# Side-chain preferences of a nanobody against an HNH endonuclease

This site on an HNH endonuclease poses the problem of covering exposed aromatic and aliphatic side chains on β-strands while accommodating the charged groups and backbone around them. The binder was a 121-residue nanobody, numbered sequentially along its chain, as was the target. All structures and statements about binding came from computation, and none was measured.

Target sequence: MTALTFFDTISCIEIKEIQMEKYNVKLMNNEKGYLNSFKNELGEKFLFLGFKEERNNFKSEFTKEEIKAIDERYLEFIEEI

Starting nanobody: EVQLVESGGGLVQAGGSLRLSCAASGRGFTFVAMGWFRQAPGKERTFVARIDILGGSTYYADSVKGRFTISRDNAKNTVYLQMNSLKPEDTAIYYCAALVVLENYEVKYYWGQGTQVTVSS

In the starting model, binder Thr30, Val32, Ala33, Leu99, Val101 and Val107 covered target Phe38, Phe46, Phe48 and Phe58. Binder Leu54 lay against target residues 47–49, Arg50 formed a salt bridge with target Glu44, and Tyr105 met the target loop containing Phe51. Each candidate was made from the running best and compared with it; all substitutions were in the binder.

## 1. Positions 33 and 105

Changing Ala33 to Arg and Tyr105 to His gave a candidate that ranked far worse and could not be placed reliably. Ala33 had rested against target Phe46, where a long, charged side chain may fit poorly. Tyr105 had contacted target Phe51, Arg55 and Phe58 and hydrogen-bonded to the Phe51 backbone, a reach that the shorter histidine might lack.

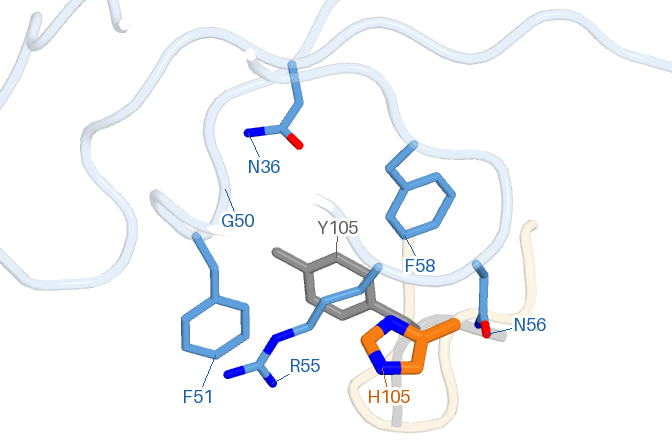
Tyr105 to His near target Phe51, Arg55 and Phe58, with the old side chain gray, the new one orange and target residues blue. Here and below, any dashes link polar atoms that lie close in one sampled model; the text counts only contacts that most of the models share.

## 2. Positions 57, 102 and 107

With Ser57 to Arg, Leu102 to Thr and Val107 to Thr, predicted affinity was higher, and this candidate became the running best. Threonine, similar in shape to valine, kept position 107 against target Phe38 and Phe58. Neither other position made a persistent target contact before or after, so these contacts did not explain the gain.

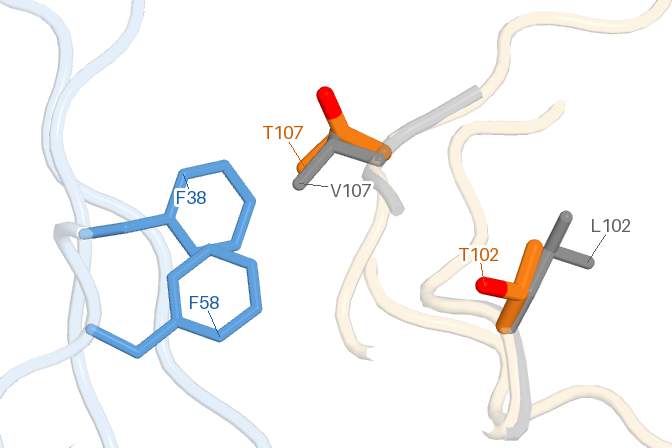
Val107 to Thr and Leu102 to Thr, with target Phe38 and Phe58.

## 3. Positions 50, 99 and 105

After Arg50 to Leu, Leu99 to Arg and Tyr105 to Lys, the modelled interface deteriorated sharply, leaving no dependable binding geometry. In the running best, Arg50 hydrogen-bonded to the backbone of target Lys45, which a leucine side chain cannot do. The candidate also put charges where Leu99 had met target Phe38 and Phe46 and where the Tyr105 ring had lain.

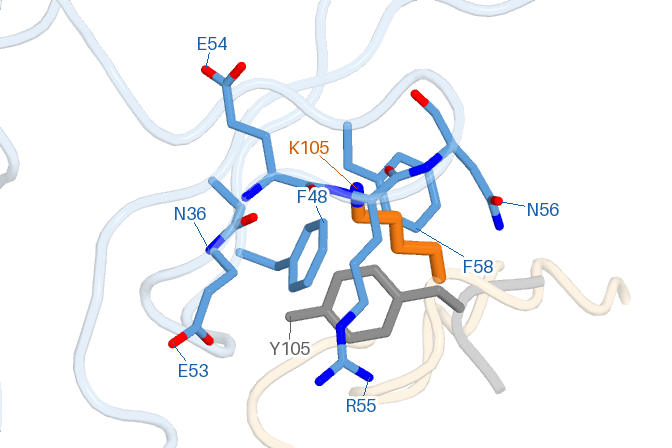
Tyr105 to Lys, overlaid on the earlier pose, near target Phe48, Arg55 and Phe58.

## 4. Positions 50, 52, 104 and 105

The combination of Arg50 to Tyr, Asp52 to Leu, Asn104 to Ile and Tyr105 to Ile ranked much lower, with its placement uncertain. Asp52 and Asn104 had only grazed target Phe46 and Asn56, respectively, so losing the more extensive contacts of Arg50 and Tyr105 seemed the likelier cause.

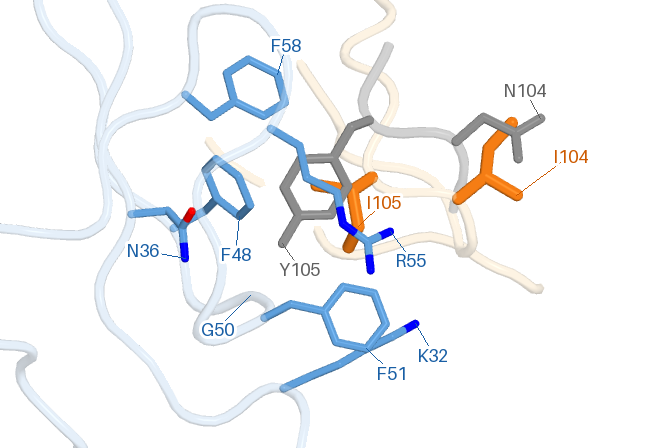
Tyr105 to Ile and Asn104 to Ile, overlaid on the earlier pose, near target Phe48, Phe51 and Phe58.

## 5. Positions 55 and 104

The modelled interaction got stronger with Gly55 to Leu and Asn104 to Ser, and both were carried forward. Whereas glycine had made no lasting contact, Leu55 in CDR2 reached target Leu47, Asp71 and Tyr74, and binder Arg57 gained a hydrogen bond to the backbone of target Ile70. Position 104 still only brushed target Asn56. Extra nonpolar burial was the plausible explanation, although Leu55 was not tested alone.

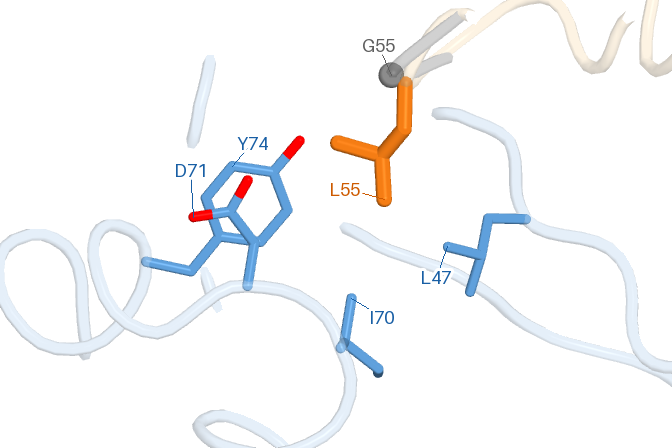
Gly55 to Leu beside target Leu47, Asp71 and Tyr74.

## 6. Positions 50, 54, 101 and 109

Arg50 to Tyr, Leu54 to Phe, Val101 to Pro and Tyr109 to Leu together ranked far worse. No trustworthy complex emerged. Tyrosine could not reproduce the salt bridge from Arg50 to target Glu44, and proline may have distorted CDR3 where Val101 had contacted target Phe38, Phe48 and Phe58.

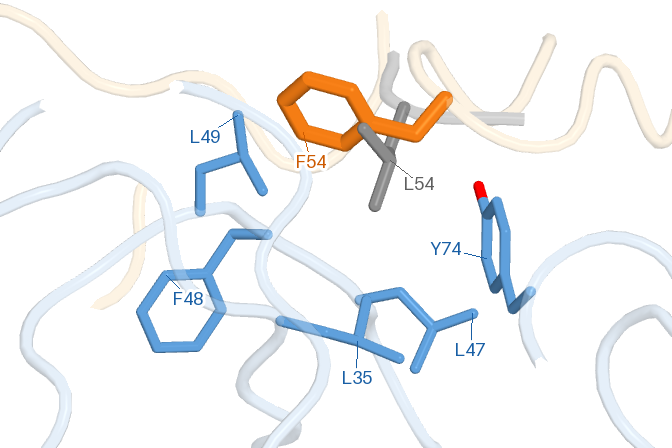
Leu54 to Phe near target Leu47, Phe48 and Leu49.

## 7. Positions 50 and 99

Predicted affinity was much lower for Arg50 to Gly with Leu99 to Tyr. Gly50 lost both the salt bridge to target Glu44 and the contact with Phe46. Tyr99 still met target Phe38 and Phe46, but binder Val32, Leu55 and Thr107 each lost a contact, suggesting that the interface had shifted.

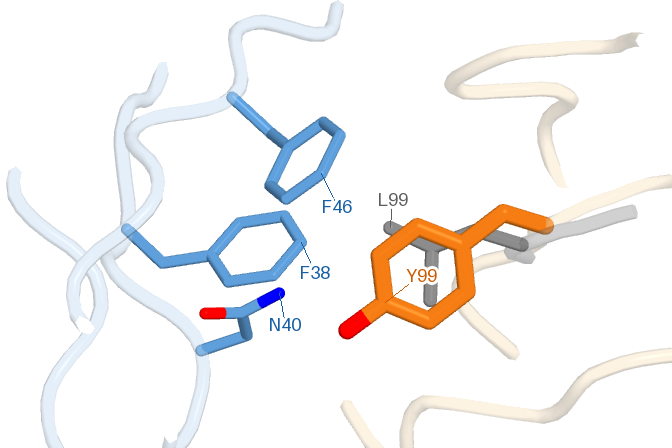
Leu99 to Tyr beside target Phe38, Asn40 and Phe46.

## 8. Positions 30, 50 and 101

A candidate carrying Thr30 to Val, Arg50 to Leu and Val101 to Thr ranked far lower and lacked a credible docked structure. The swaps at 30 and 101 preserved shape but altered polarity beside target Phe48, while Leu50 offered target Glu44 no counter-charge.

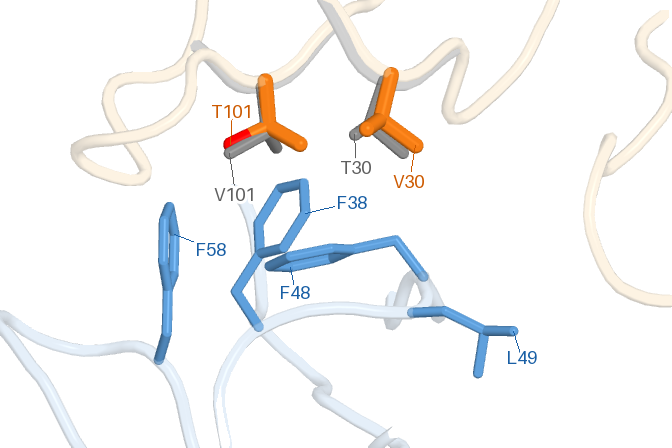
Val101 to Thr and Thr30 to Val, overlaid on the earlier pose, near target Phe38, Phe48 and Phe58.

## 9. Positions 30, 50 and 54

The modelled interface deteriorated severely on changing Thr30 to Asn, Arg50 to Tyr and Leu54 to Gly, and the binding orientation was unresolved. Besides removing the Arg50 charge, this deleted the side chain that had covered target Leu47, Phe48 and Leu49.

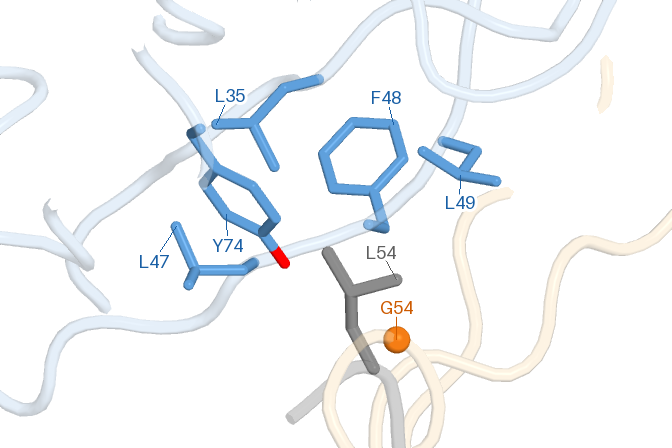
Leu54 to Gly near target Leu47, Phe48 and Leu49.

## 10. Positions 29, 57, 102 and 108

Phe29 to Val, Arg57 to Thr, Thr102 to Asp and Lys108 to Arg ranked better, making a new running best. None of the new side chains consistently touched the target. The hydrogen bond from position 57 to target Ile70 disappeared, as did the Val101 contact with target Phe38 and a salt bridge from binder Glu103 to target Lys32. The contacts therefore left the improvement unexplained.

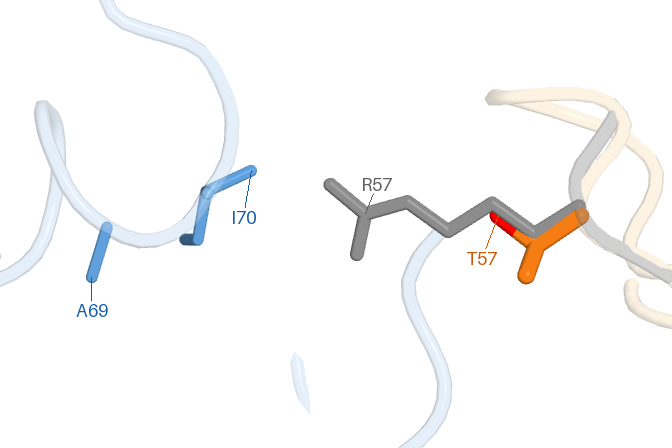
Arg57 to Thr near target Ala69 and Ile70.

## 11. Positions 32, 54, 55 and 109

With Val32 to Pro, Leu54 to Ser, Leu55 to Met and Tyr109 to Phe, the modelled interaction became far weaker and its geometry unreliable. Val32 had contacted target Phe38, Phe46 and Phe48, so proline may have disturbed a central contact. Serine also offered little to cover target Leu47 and Leu49.

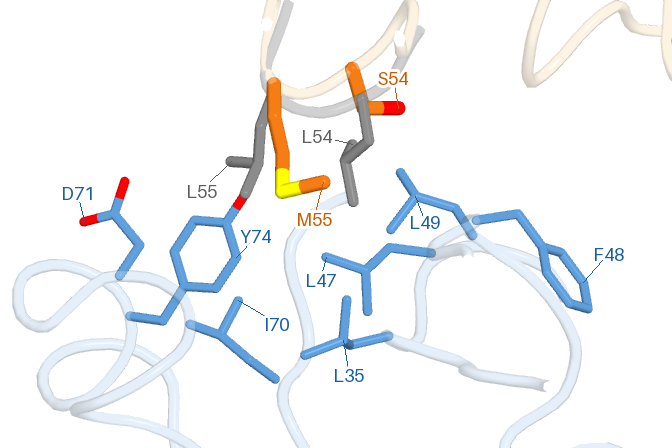
Leu55 to Met and Leu54 to Ser, overlaid on the earlier pose, near target Leu47, Leu49 and Tyr74.

## 12. Positions 54 and 101

Pairing Leu54 to Thr with Val101 to Arg ranked much worse. Thr54 merely skimmed target Leu47 and Phe48. Arg101 kept contact with target Phe48 and Phe58 and hydrogen-bonded to the Leu49 backbone, but brought positive charge close to target Lys32. Binder Arg50 lost its salt bridge, and Thr30 and Val32 each lost an aromatic contact. New hydrogen bonds, including ones from binder Arg50 and Tyr109, apparently did not compensate.

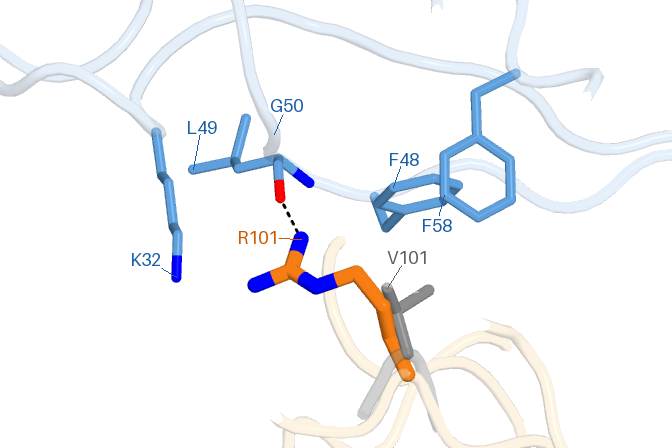
Val101 to Arg near target Lys32, Phe48, Leu49 and Phe58.

## 13. Positions 33, 55, 99 and 107

Ala33 to Pro, Leu55 to Tyr, Leu99 to Phe and Thr107 to Ser gave far lower predicted affinity, without a well-defined complex. Positions 33, 99 and 107 had jointly covered target Phe38, Phe46 and Phe58, and reshaping all three may have spoiled that fit.

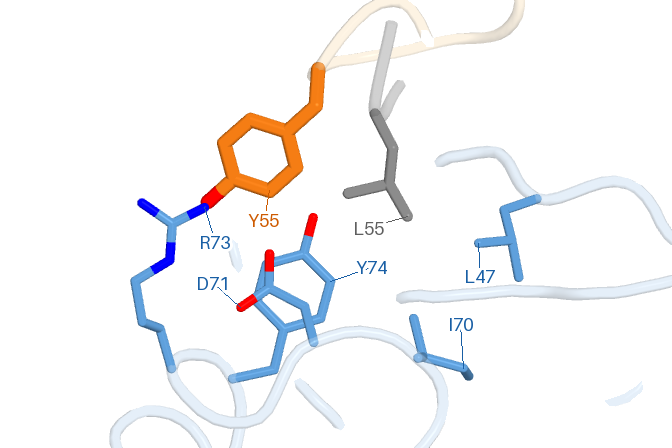
Leu55 to Tyr, overlaid on the earlier pose, near target Leu47, Asp71 and Tyr74.

## 14. Positions 54, 99, 105 and 109

The candidate with Leu54 to Tyr, Leu99 to Tyr, Tyr105 to Leu and Tyr109 to Phe ranked far lower. Tyr54 added contacts with target Leu27, Leu35 and Tyr74, hydrogen-bonding to the last, and Tyr99 also reached target Asn40. Leu105, however, lost target Phe48 and the hydrogen bond to the Phe51 backbone. That loss, or strain from the larger rings, may have outweighed the additions.

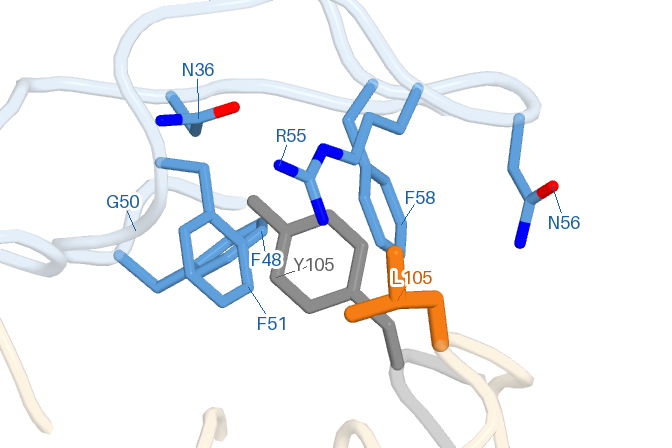
Tyr105 to Leu near target Phe48, Phe51, Arg55 and Phe58.

## 15. Positions 30, 52, 105 and 106

Following Thr30 to Ser, Asp52 to Ser, Tyr105 to Ile and Glu106 to Met, the modelled interaction was much weaker. Ser30 exchanged contact with target Phe48 for a hydrogen bond to the Leu49 backbone, while positions 52 and 106 remained peripheral. Ile105 retained only its backbone hydrogen bond to target Asn56, suggesting that a branched aliphatic group could not stand in for the ring.

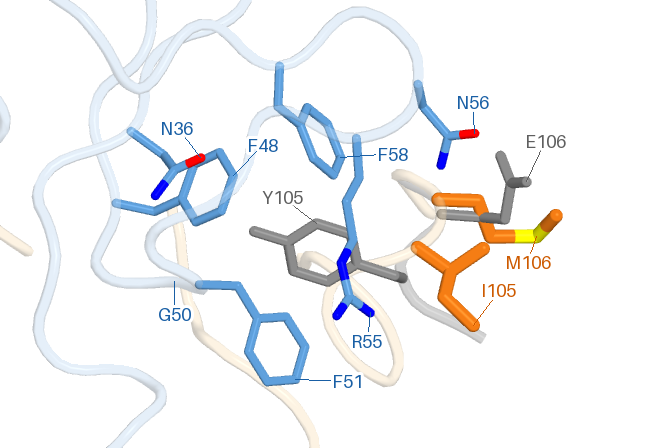
Tyr105 to Ile and Glu106 to Met near target Phe51, Asn56 and Phe58.

## 16. Positions 55, 99, 105 and 107

Leu55 to Tyr, Leu99 to Trp, Tyr105 to Leu and Thr107 to Ser caused the modelled interface to deteriorate greatly, and no convincing arrangement was found. Tryptophan may have crowded target Phe38 and Phe46, while the smaller residues at 105 and 107 offered less surface to target Phe58.

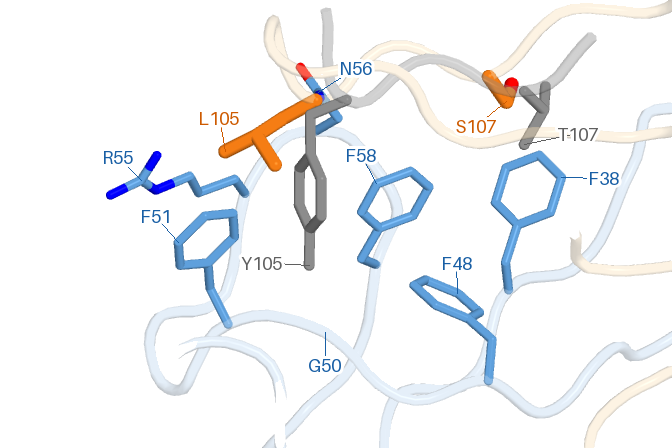
Tyr105 to Leu and Thr107 to Ser, overlaid on the earlier pose, near target Phe38, Phe51 and Phe58.

## 17. Positions 30, 32, 99 and 101

Introducing Thr30 to Tyr, Val32 to Ile, Leu99 to Ile and Val101 to Lys produced a far worse ranking and an uncertain placement. All four original residues had contacted the target's phenylalanine cluster. Added bulk could have crowded it, and Lys101 might have been repelled by target Lys32.

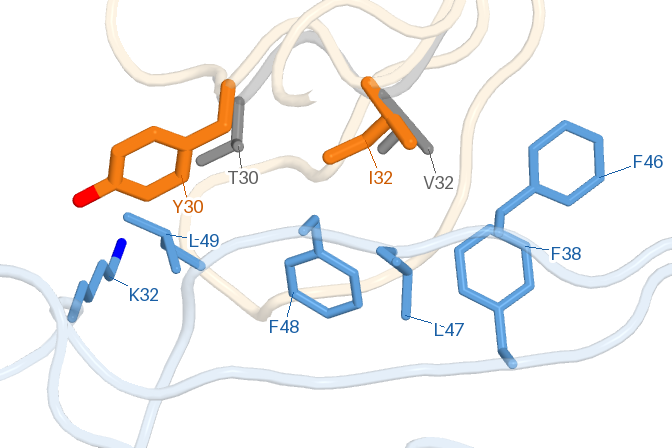
Thr30 to Tyr and Val32 to Ile, overlaid on the earlier pose, near target Phe38, Phe46 and Phe48.

## What the predictions favored

Candidate 10 was the overall best, ranking far better than the start with a confidently predicted interface. Its net substitutions were Phe29 to Val, Gly55 to Leu, Ser57 to Thr, Leu102 to Asp, Asn104 to Ser, Val107 to Thr and Lys108 to Arg.

Final nanobody: EVQLVESGGGLVQAGGSLRLSCAASGRGVTFVAMGWFRQAPGKERTFVARIDILLGTTYYADSVKGRFTISRDNAKNTVYLQMNSLKPEDTAIYYCAALVVDESYETRYYWGQGTQVTVSS

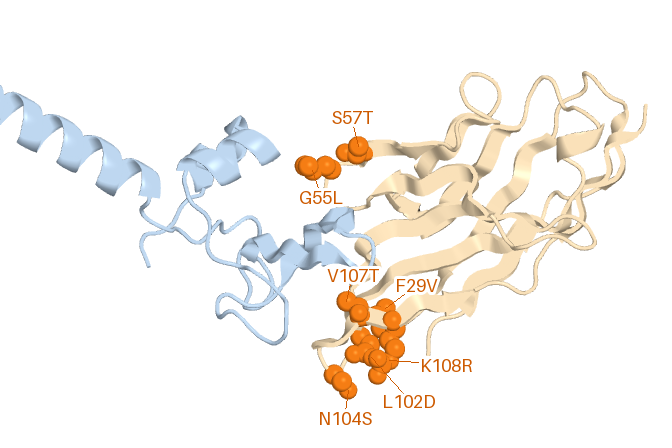
The final complex, with the target pale blue, the binder pale orange and side chains differing from the start as orange spheres.

Because substitutions always came in groups, preferences at single positions remained inferences. The predictions favored compact, uncharged binder side chains over target Phe38, Phe46, Phe48 and Phe58: Thr30, Val32, Ala33, Leu99, Val101 and Thr107. Leucines at binder positions 54 and 55 extended this cover to target Leu47, Leu49 and Tyr74.

Two binder residues combined nonpolar contact with a specific polar bond. Arg50 lay against target Phe46 while pairing with Glu44, and Tyr105 spanned target Phe48, Phe51, Arg55 and Phe58 while hydrogen-bonding to the Phe51 backbone. Every candidate replacing either ranked far worse.

The predictions argued for retaining both, and for avoiding prolines, large rings or positive charges at the compact positions, as well as smaller side chains at 54. They favored making changes at the rim while keeping the fit over the phenylalanines intact.